# Antibody Fv edits against a Chloroflexota histidine kinase/HSP90-like ATPase domain-containing protein

Target sequence: MSDVIELRVPPKLEHQSVARAAIGVIAGGLSFNYDEIIQLRVAVSEAFEIMLRRVERTSPESAPTEVIIRFKTDTDSIEVLIPGWPSIAGYVASEEEAESQALLESLMDEIMLDGGNEGEPVVRMLKRKEALDD

Starting Fv, with heavy (HC) and light (LC) chains each numbered sequentially: VH: EVQLQQSGAELVRAGSSVKMSCKASGYDNPFFNINWVKQRPGQGLEWIGYIFDLLNAKKYNEKFKGKTTLTVDKSSSTAYMQLRSLTSEDSAVYFCARMEFGRPHTVFDYWGQGTTLTVSS VL: DISMTQGTSSLSARLGDRVTISCRASQDLYGKLNWYQQKPDGTVSLLIYYTNNLQSGVPSRFSGSGSGTDYSLTISTLEQEDIATYFCQQSKQRMRTFGGGTKLEIK

Modelled complex:
């Protein structure tokens, strides 16, 4: 059984803490361990910053007023997705994001950083719980 | 230049444990991230897992979770792999490899020379 | 997890031949497919990353291609130094998996 939880926020740095709090509560409810929860909180914070940089590169007159952060959960995993917006078309991922990409790839089981056009996400990340030692 | 120097060959008894090392020098990446790979004689490469020196991030191949422990000593830029309860199936060459994130892709861009483990009965 | 299949475990060719080594994944990799070369002395090095990008210092006779689940490595003109085992690797998942390897020999 899976749930979908969406945050809809203005793309402003002050709302990063809302996204970080949300992932912490969601992951805690799925019994991720302490280290995993910290890793998820850092990953969501980084994804939020990627989104903000891409909003900054969108023409001011067509910049989105709200963005979506979607959490899809099941028993053993959380998927975090930031969908693109119509005015993002033509954006090409910048070399500035190389360190963010490396960090996310080290923390998450799968990631995709994409241009956000044609139904593709700006960020998609998946984290699975580690199996417990018996 | 980046170099990964692995500890020397090991000959150990079945049932015991072994700890091998991978020392990095010339490291120019903001992250210290080491992957471990097993290769049995005449066979292919099998990913064991990795360790990232920040945020306690580790990932193990499920096949190796009860067999291996990965650690890092940040002050000496050295990663360690311990294998426990050794059997003949553990006889192999073990490589460490760096995960590079510089350009937009992650790859194992530098590899250690390998440590040969022989498990005797 | 993603399984990787290299259908040919051993391949013989003549110097100067065009050689193609194939690799198939159990799911779409979105181009996150890399190639590694293991020389006879056991040393392993990165050859091609993200489908078709040559690592610094790799000769231009090497090339990669593919998409989705099907990828290949091509050596346009085989040279003596290309005797090695070639492994594909997916990097779509943090849990990396390799193909079984293709050992290349000179006839």
């Amino acid at each position: 059984m899976s749930d979908v939880i969406e945050l809809r926020v203005p793309p402003k740095l002050e709302h990063q803490s809302v996204a970080r709090a949300a992932i912490g509560v969601i992951a805690g409810g799925l019994s991720f361990n302490y280290d995993e929860i910290i890793q998820l909180r850092v990953a969501v914070s980084e994804a939020f910053e990627i989104m903000l940089r891409r909003v900054e590169r969108t023409s001011p007159e067509s910049a989105p007023t709200e963005v979506i952060i979607r959490f899809k959960t099941d028993t053993d995993s959380i998927e975090v997705l930031i969908p693109g917006w119509p005015s993002i078309a033509g954006y090409v991922a910048s070399e500035e994001e190389a360190e963010s990409q490396a960090l996310l790839e080290s923390l998450m089981d799968e990631i995709m950083l994409d241009g956000g056009n044609e139904g593709e996400p700006v960020v998609r990340m998946l984290k699975r719980k580690e199996a417990l030692d018996d | 230049e980046v170099q990964l120097q692995q500890s020397g060959a090991e000959l150990v008894r079945a049932g015991s444990s072994v700890k091998m090392s991978c020392k990095a020098s010339g490291y120019d990446n903001p992250f210290f991230n080491i992957n471990w790979v097993k290769q049995r004689p005449g066979q292919g490469l099998e990913w064991i897992g990795y360790i990232f020196d920040l945020l306690n991030a580790k990932k193990y191949n499920e096949k190796f979770k009860g067999k291996t422990t990965l650690t890092v000593d940040k002050s000496s830029s050295t990663a360690y792999m311990q294998l426990r309860s050794l059997t003949s199936e553990d006889s192999a060459v073990y490589f460490c490899a760096r995960m590079e994130f510089g350009r937009p892709h992650t790859v194992f861009d530098y590899w250690g020379q390998g440590t040969t483990l022989t498990v005797s009965s | 997890d993603i399984s990787m299949t290299q259908g040919t475990s051993s391949l013989s060719a003549r110097l100067g031949d065009r050689v193609t080594i194939s690799c198939r994944a159990s799911q779409d990799l979105y181009g996150k497919l890399n190639w590694y070369q293991q020389k006879p002395d056991g040393t392993v090095s990165l050859l091609i990353y993200y489908t078709n990008n040559l690592q610094s210092g790799v000769p231009s006779r090497f090339s990669g291609s593919g998409s989705g689940t099907d990828y290949s490595l091509t050596i346009s003109t085989l040279e003596q130094e290309d005797i090695a085992t070639y492994f594909c690797q997916q990097s779509k998942q943090r849990m990396r998996t390799f193909g079984g390897g293709t050992k290349l020999e000179i006839k």

All structures and binding outcomes described here were computed by a prediction model rather than measured.

## 1. HC V107G

With HC V107G, binding was predicted to be better, and this candidate became the baseline. Neither side chain at this CDR-H3 position made steady target contact. Nearby, HC P104 and HC T106 lost hydrogen bonds to target Q101 and E105, so the contacts did not explain the gain. Glycine may have relaxed the loop.

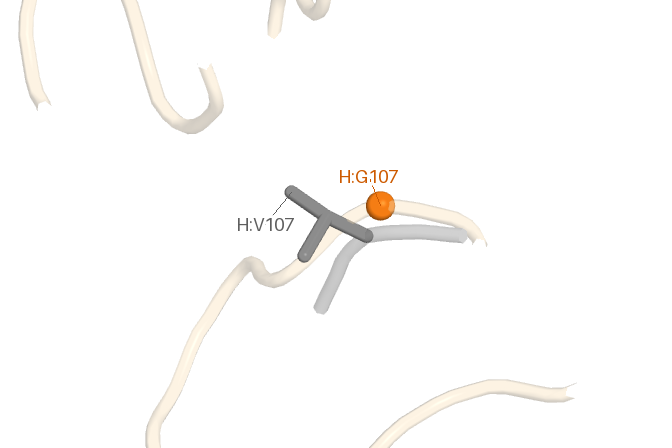
HC V107G, with no target residue near enough to draw; close-ups show old side chains in gray, new ones in orange and target residues in blue. Throughout, dashed lines are the polar contacts of just the one model drawn; the text counts only contacts that most of the models share.

## 2. LC Y30W

Given LC Y30W, the model expected essentially unaltered binding, and the baseline stayed. Both rings lay against target M112, suggesting that this methionine accepted either aromatic partner from CDR-L1.

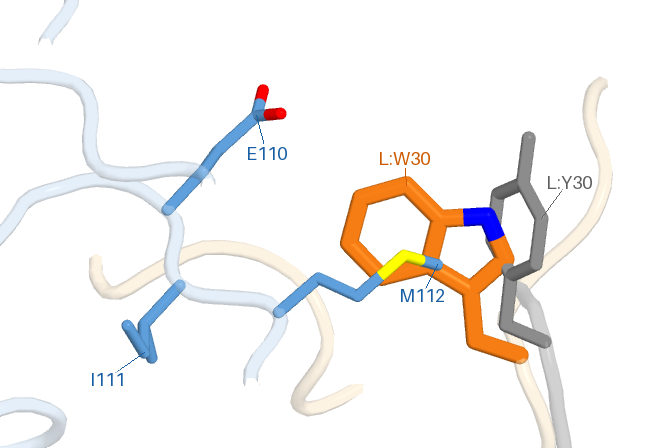
LC Y30W with target E110, I111 and M112.

## 3. HC L55F and HC A57T

For HC L55F with HC A57T, the model expected binding to fall sharply, and both were discarded. In CDR-H2, phenylalanine kept the leucine's contact with target V42 but exchanged L107 for I38. Threonine hydrogen-bonded to target Q39, which alanine had only grazed. The added bulk may have fitted poorly, although neither edit could be blamed individually.

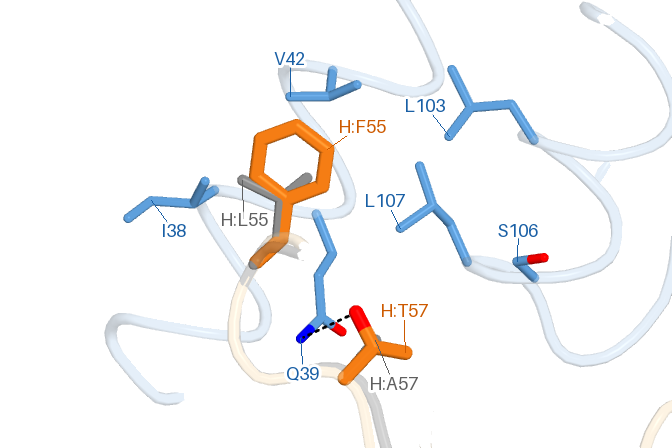
HC L55F and HC A57T with target I38, Q39, V42, L103, S106 and L107.

## 4. LC Q93I and LC R94I

For predicted binding, LC Q93I with LC R94I was very harmful, and neither was kept. In the baseline's CDR-L3, the glutamine hydrogen-bonded to target E110, while the arginine formed a salt bridge with D109 and bonded to the backbone of S106 and L107. Isoleucine side chains can do none of this, but the candidate could not be placed reliably, leaving the cause uncertain.

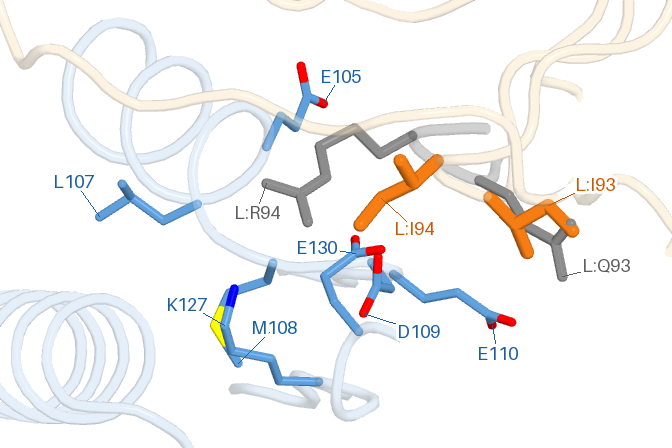
LC Q93I and LC R94I, overlaid on the baseline pose, with target E105, L107, M108, D109, E110, K127 and E130.

## 5. HC N56I

Versus the baseline, the HC N56I candidate was probably a far weaker binder, and it was dropped. The CDR-H2 asparagine had rested against target D35 and hydrogen-bonded to it. Isoleucine retained only the backbone bond to target Q39, suggesting that the aspartate needed a polar partner.

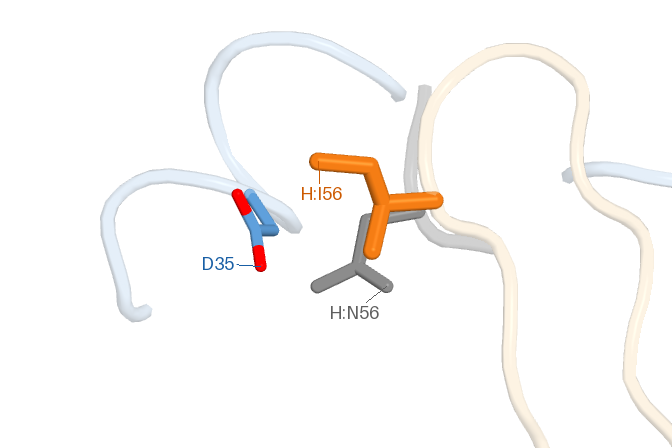
HC N56I with target D35.

## 6. HC G102E

HC G102E left the binder's predicted hold much looser and was rejected. This CDR-H3 glycine had sat close to target A98, E99 and A102. No dependable pose emerged for the candidate, but glutamate could have crowded that helix or repelled E99.

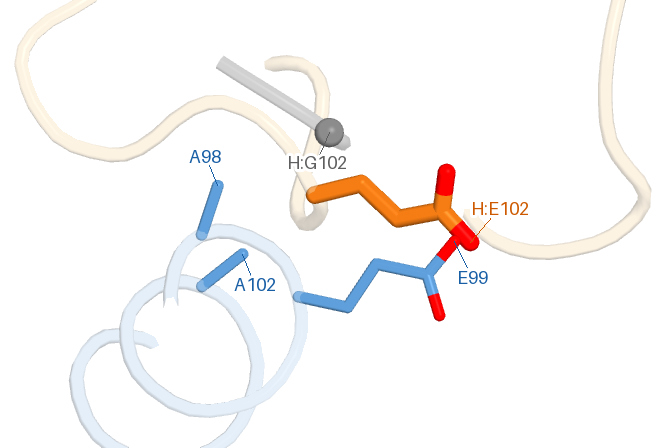
HC G102E, overlaid on the baseline pose, with target A98, E99 and A102.

## 7. LC Y30L

With LC Y30L, binding was predicted to be far poorer, so tyrosine stayed. The candidate's position on the target was uncertain. Since tryptophan had been tolerated, target M112 seemed to favor a broad aromatic face over a smaller aliphatic group.

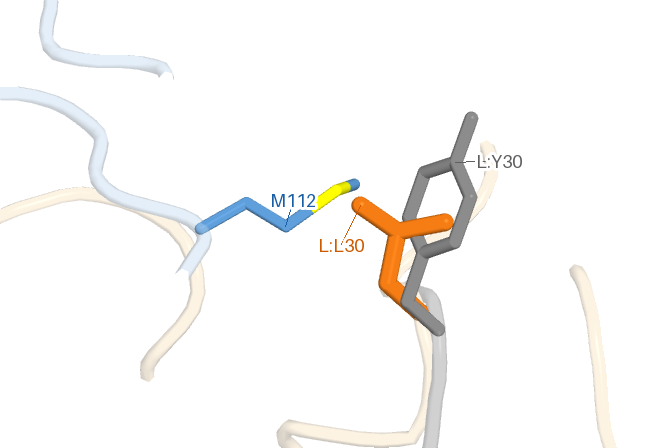
LC Y30L with target M112.

## 8. HC F52Y and LC K32R

Given HC F52Y and LC K32R, the model expected diminished binding, and the baseline stood. In CDR-H2, phenylalanine had covered target L103, S106 and L107, whereas tyrosine held only S106, perhaps because its hydroxyl suited the leucines poorly. In CDR-L1, arginine lost the lysine's hydrogen bond to the target I111 backbone. Either loss could have mattered.

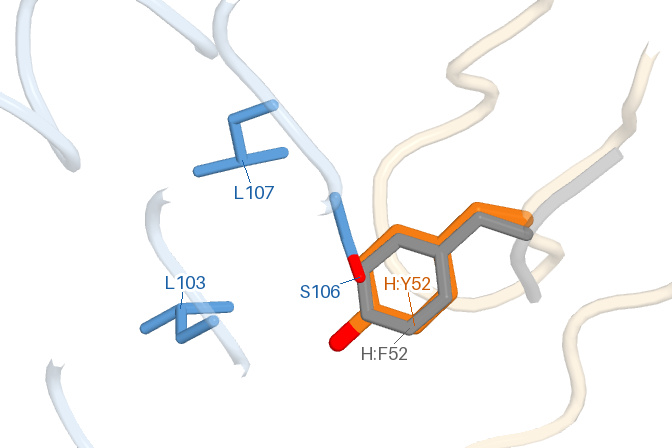
HC F52Y with target L103, S106 and L107.

## 9. HC Y50K and HC M99K

For HC Y50K with HC M99K, the model expected binding to rise, and both entered the baseline. In CDR-H3, a methionine that had merely brushed target S106 became a lysine forming a salt bridge with E105. The CDR-H2 lysine gave up the tyrosine's hydrogen bond to target S106, while HC N33 gained one. Better charge complementarity was a plausible cause, but neither edit was tested alone.

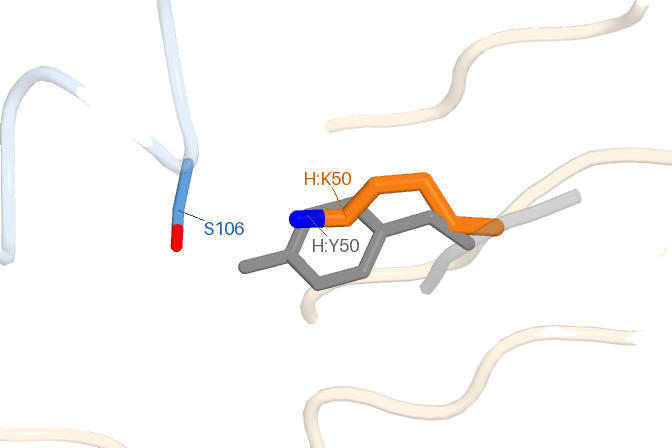
HC Y50K with target S106.

## 10. HC L55K

For predicted binding, HC L55K was severely harmful and was not retained. Lysine kept the backbone bond to target Q39 and the contact with V42 but lost the leucine's packing against Q39 and L107. Phenylalanine had also lost L107, suggesting that leucine's shape and nonpolar character both suited this patch.

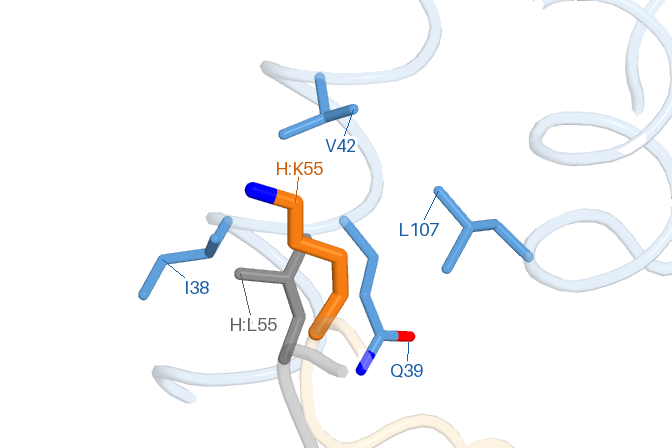
HC L55K with target I38, Q39, V42 and L107.

## 11. HC K58R

Versus the baseline, the HC K58R candidate was probably an equally good binder, and lysine remained. That CDR-H2 residue had only skimmed target E130, and arginine made no lasting contact, as might be expected for a peripheral position.

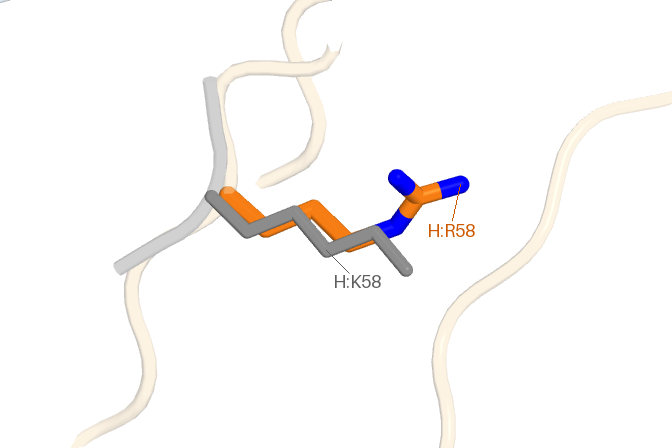
HC K58R, with no target residue near enough to draw.

## 12. HC A57N

HC A57N left the predicted hold about as it was and was not adopted. Unlike alanine, asparagine hydrogen-bonded to the target S106 backbone. However, HC N33 lost its bond to S106 and HC F52 lost contact with target L103 and L107, possibly cancelling the benefit.

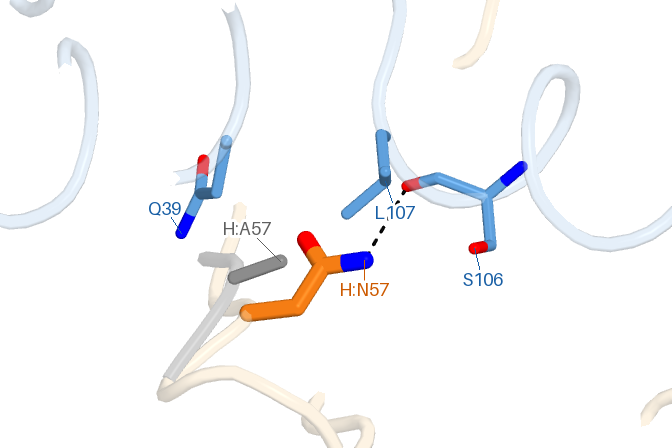
HC A57N with target Q39, S106 and L107.

## 13. HC L54I and HC H105L

With HC L54I and HC H105L, binding was predicted to be poorer, and both were set aside. The CDR-H2 edit removed faint contacts with target L103 and L107. The CDR-H3 edit lost a bond from the binder's backbone to target E105, perhaps through a loop shift. HC F101 gained packing, and the two edits' effects could not be separated.

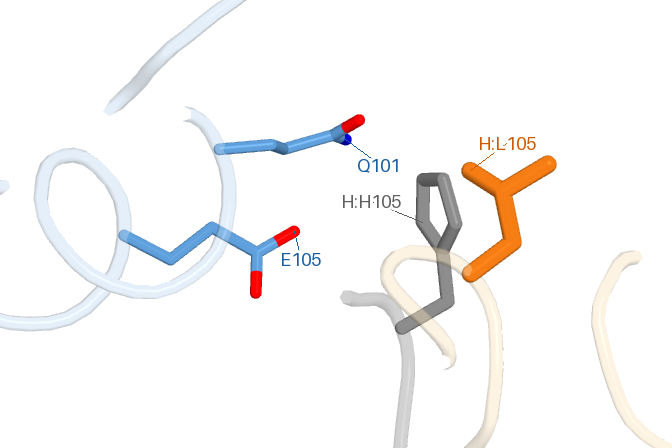
HC H105L with target Q101 and E105.

## 14. LC R94M

Given LC R94M, the model expected improved binding, and the edit was kept. Methionine surrendered arginine's salt bridge with target D109 and its bonds to the S106 and L107 backbone, but lay along S106 through D109 and preserved the backbone pairing with D109. HC K50 gained a bond to the S106 backbone. Closer packing and removal of a positive charge near target K127 may both have helped. The earlier isoleucine pair might therefore have suffered from branching or from losing LC Q93.

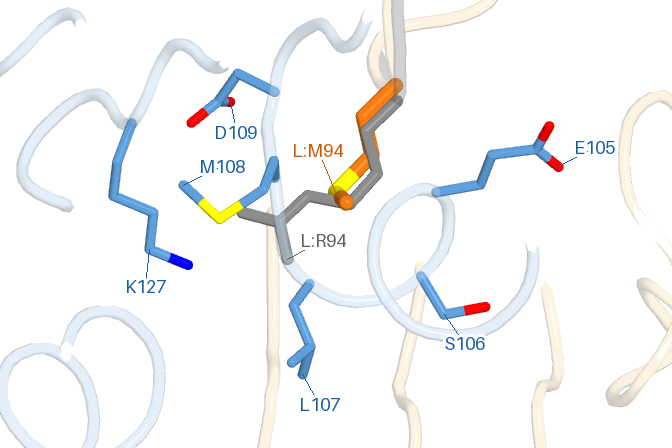
LC R94M with target E105, S106, L107, M108, D109 and K127.

## What the predictions favored

The best design combined HC V107G, HC Y50K, HC M99K and LC R94M, and was predicted to bind far better than the start, with a confidently modelled interface.

Final sequence: VH: EVQLQQSGAELVRAGSSVKMSCKASGYDNPFFNINWVKQRPGQGLEWIGKIFDLLNAKKYNEKFKGKTTLTVDKSSSTAYMQLRSLTSEDSAVYFCARKEFGRPHTGFDYWGQGTTLTVSS VL: DISMTQGTSSLSARLGDRVTISCRASQDLYGKLNWYQQKPDGTVSLLIYYTNNLQSGVPSRFSGSGSGTDYSLTISTLEQEDIATYFCQQSKQMMRTFGGGTKLEIK

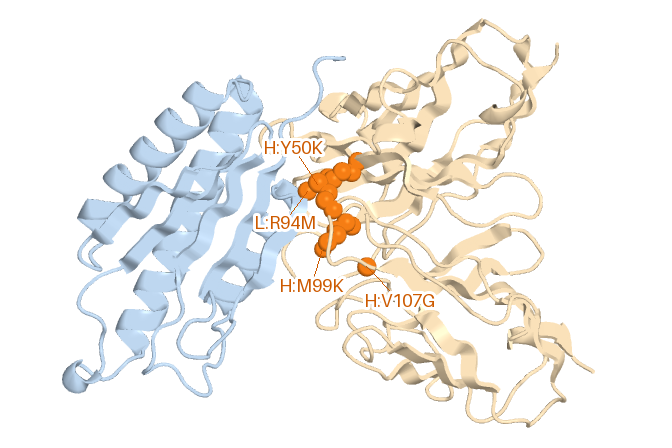
The final complex, with the target pale blue, the binder pale orange and side chains differing from the start as orange spheres.

The predictions favored nonpolar side chains over the target's helical surface: HC F52 at L103 and L107, and HC L55 at V42 and L107. Flexible LC M94 suited target S106 through D109, and an aromatic at LC position 30 suited target M112.

The target's acidic residues were paired with polar or basic partners: D35 with HC N56, E105 with HC K99, D109 with HC K59, E110 with LC Q93, and E130 with HC K59 and HC K65. Glycine was preferred at HC positions 102 and 107.

Edits to avoid, according to the predictions, were lysine at HC 55, isoleucine at HC 56, glutamate at HC 102 and leucine at LC 30. More tentatively, the predictions also argued against added bulk around HC 55 and paired isoleucines in CDR-L3.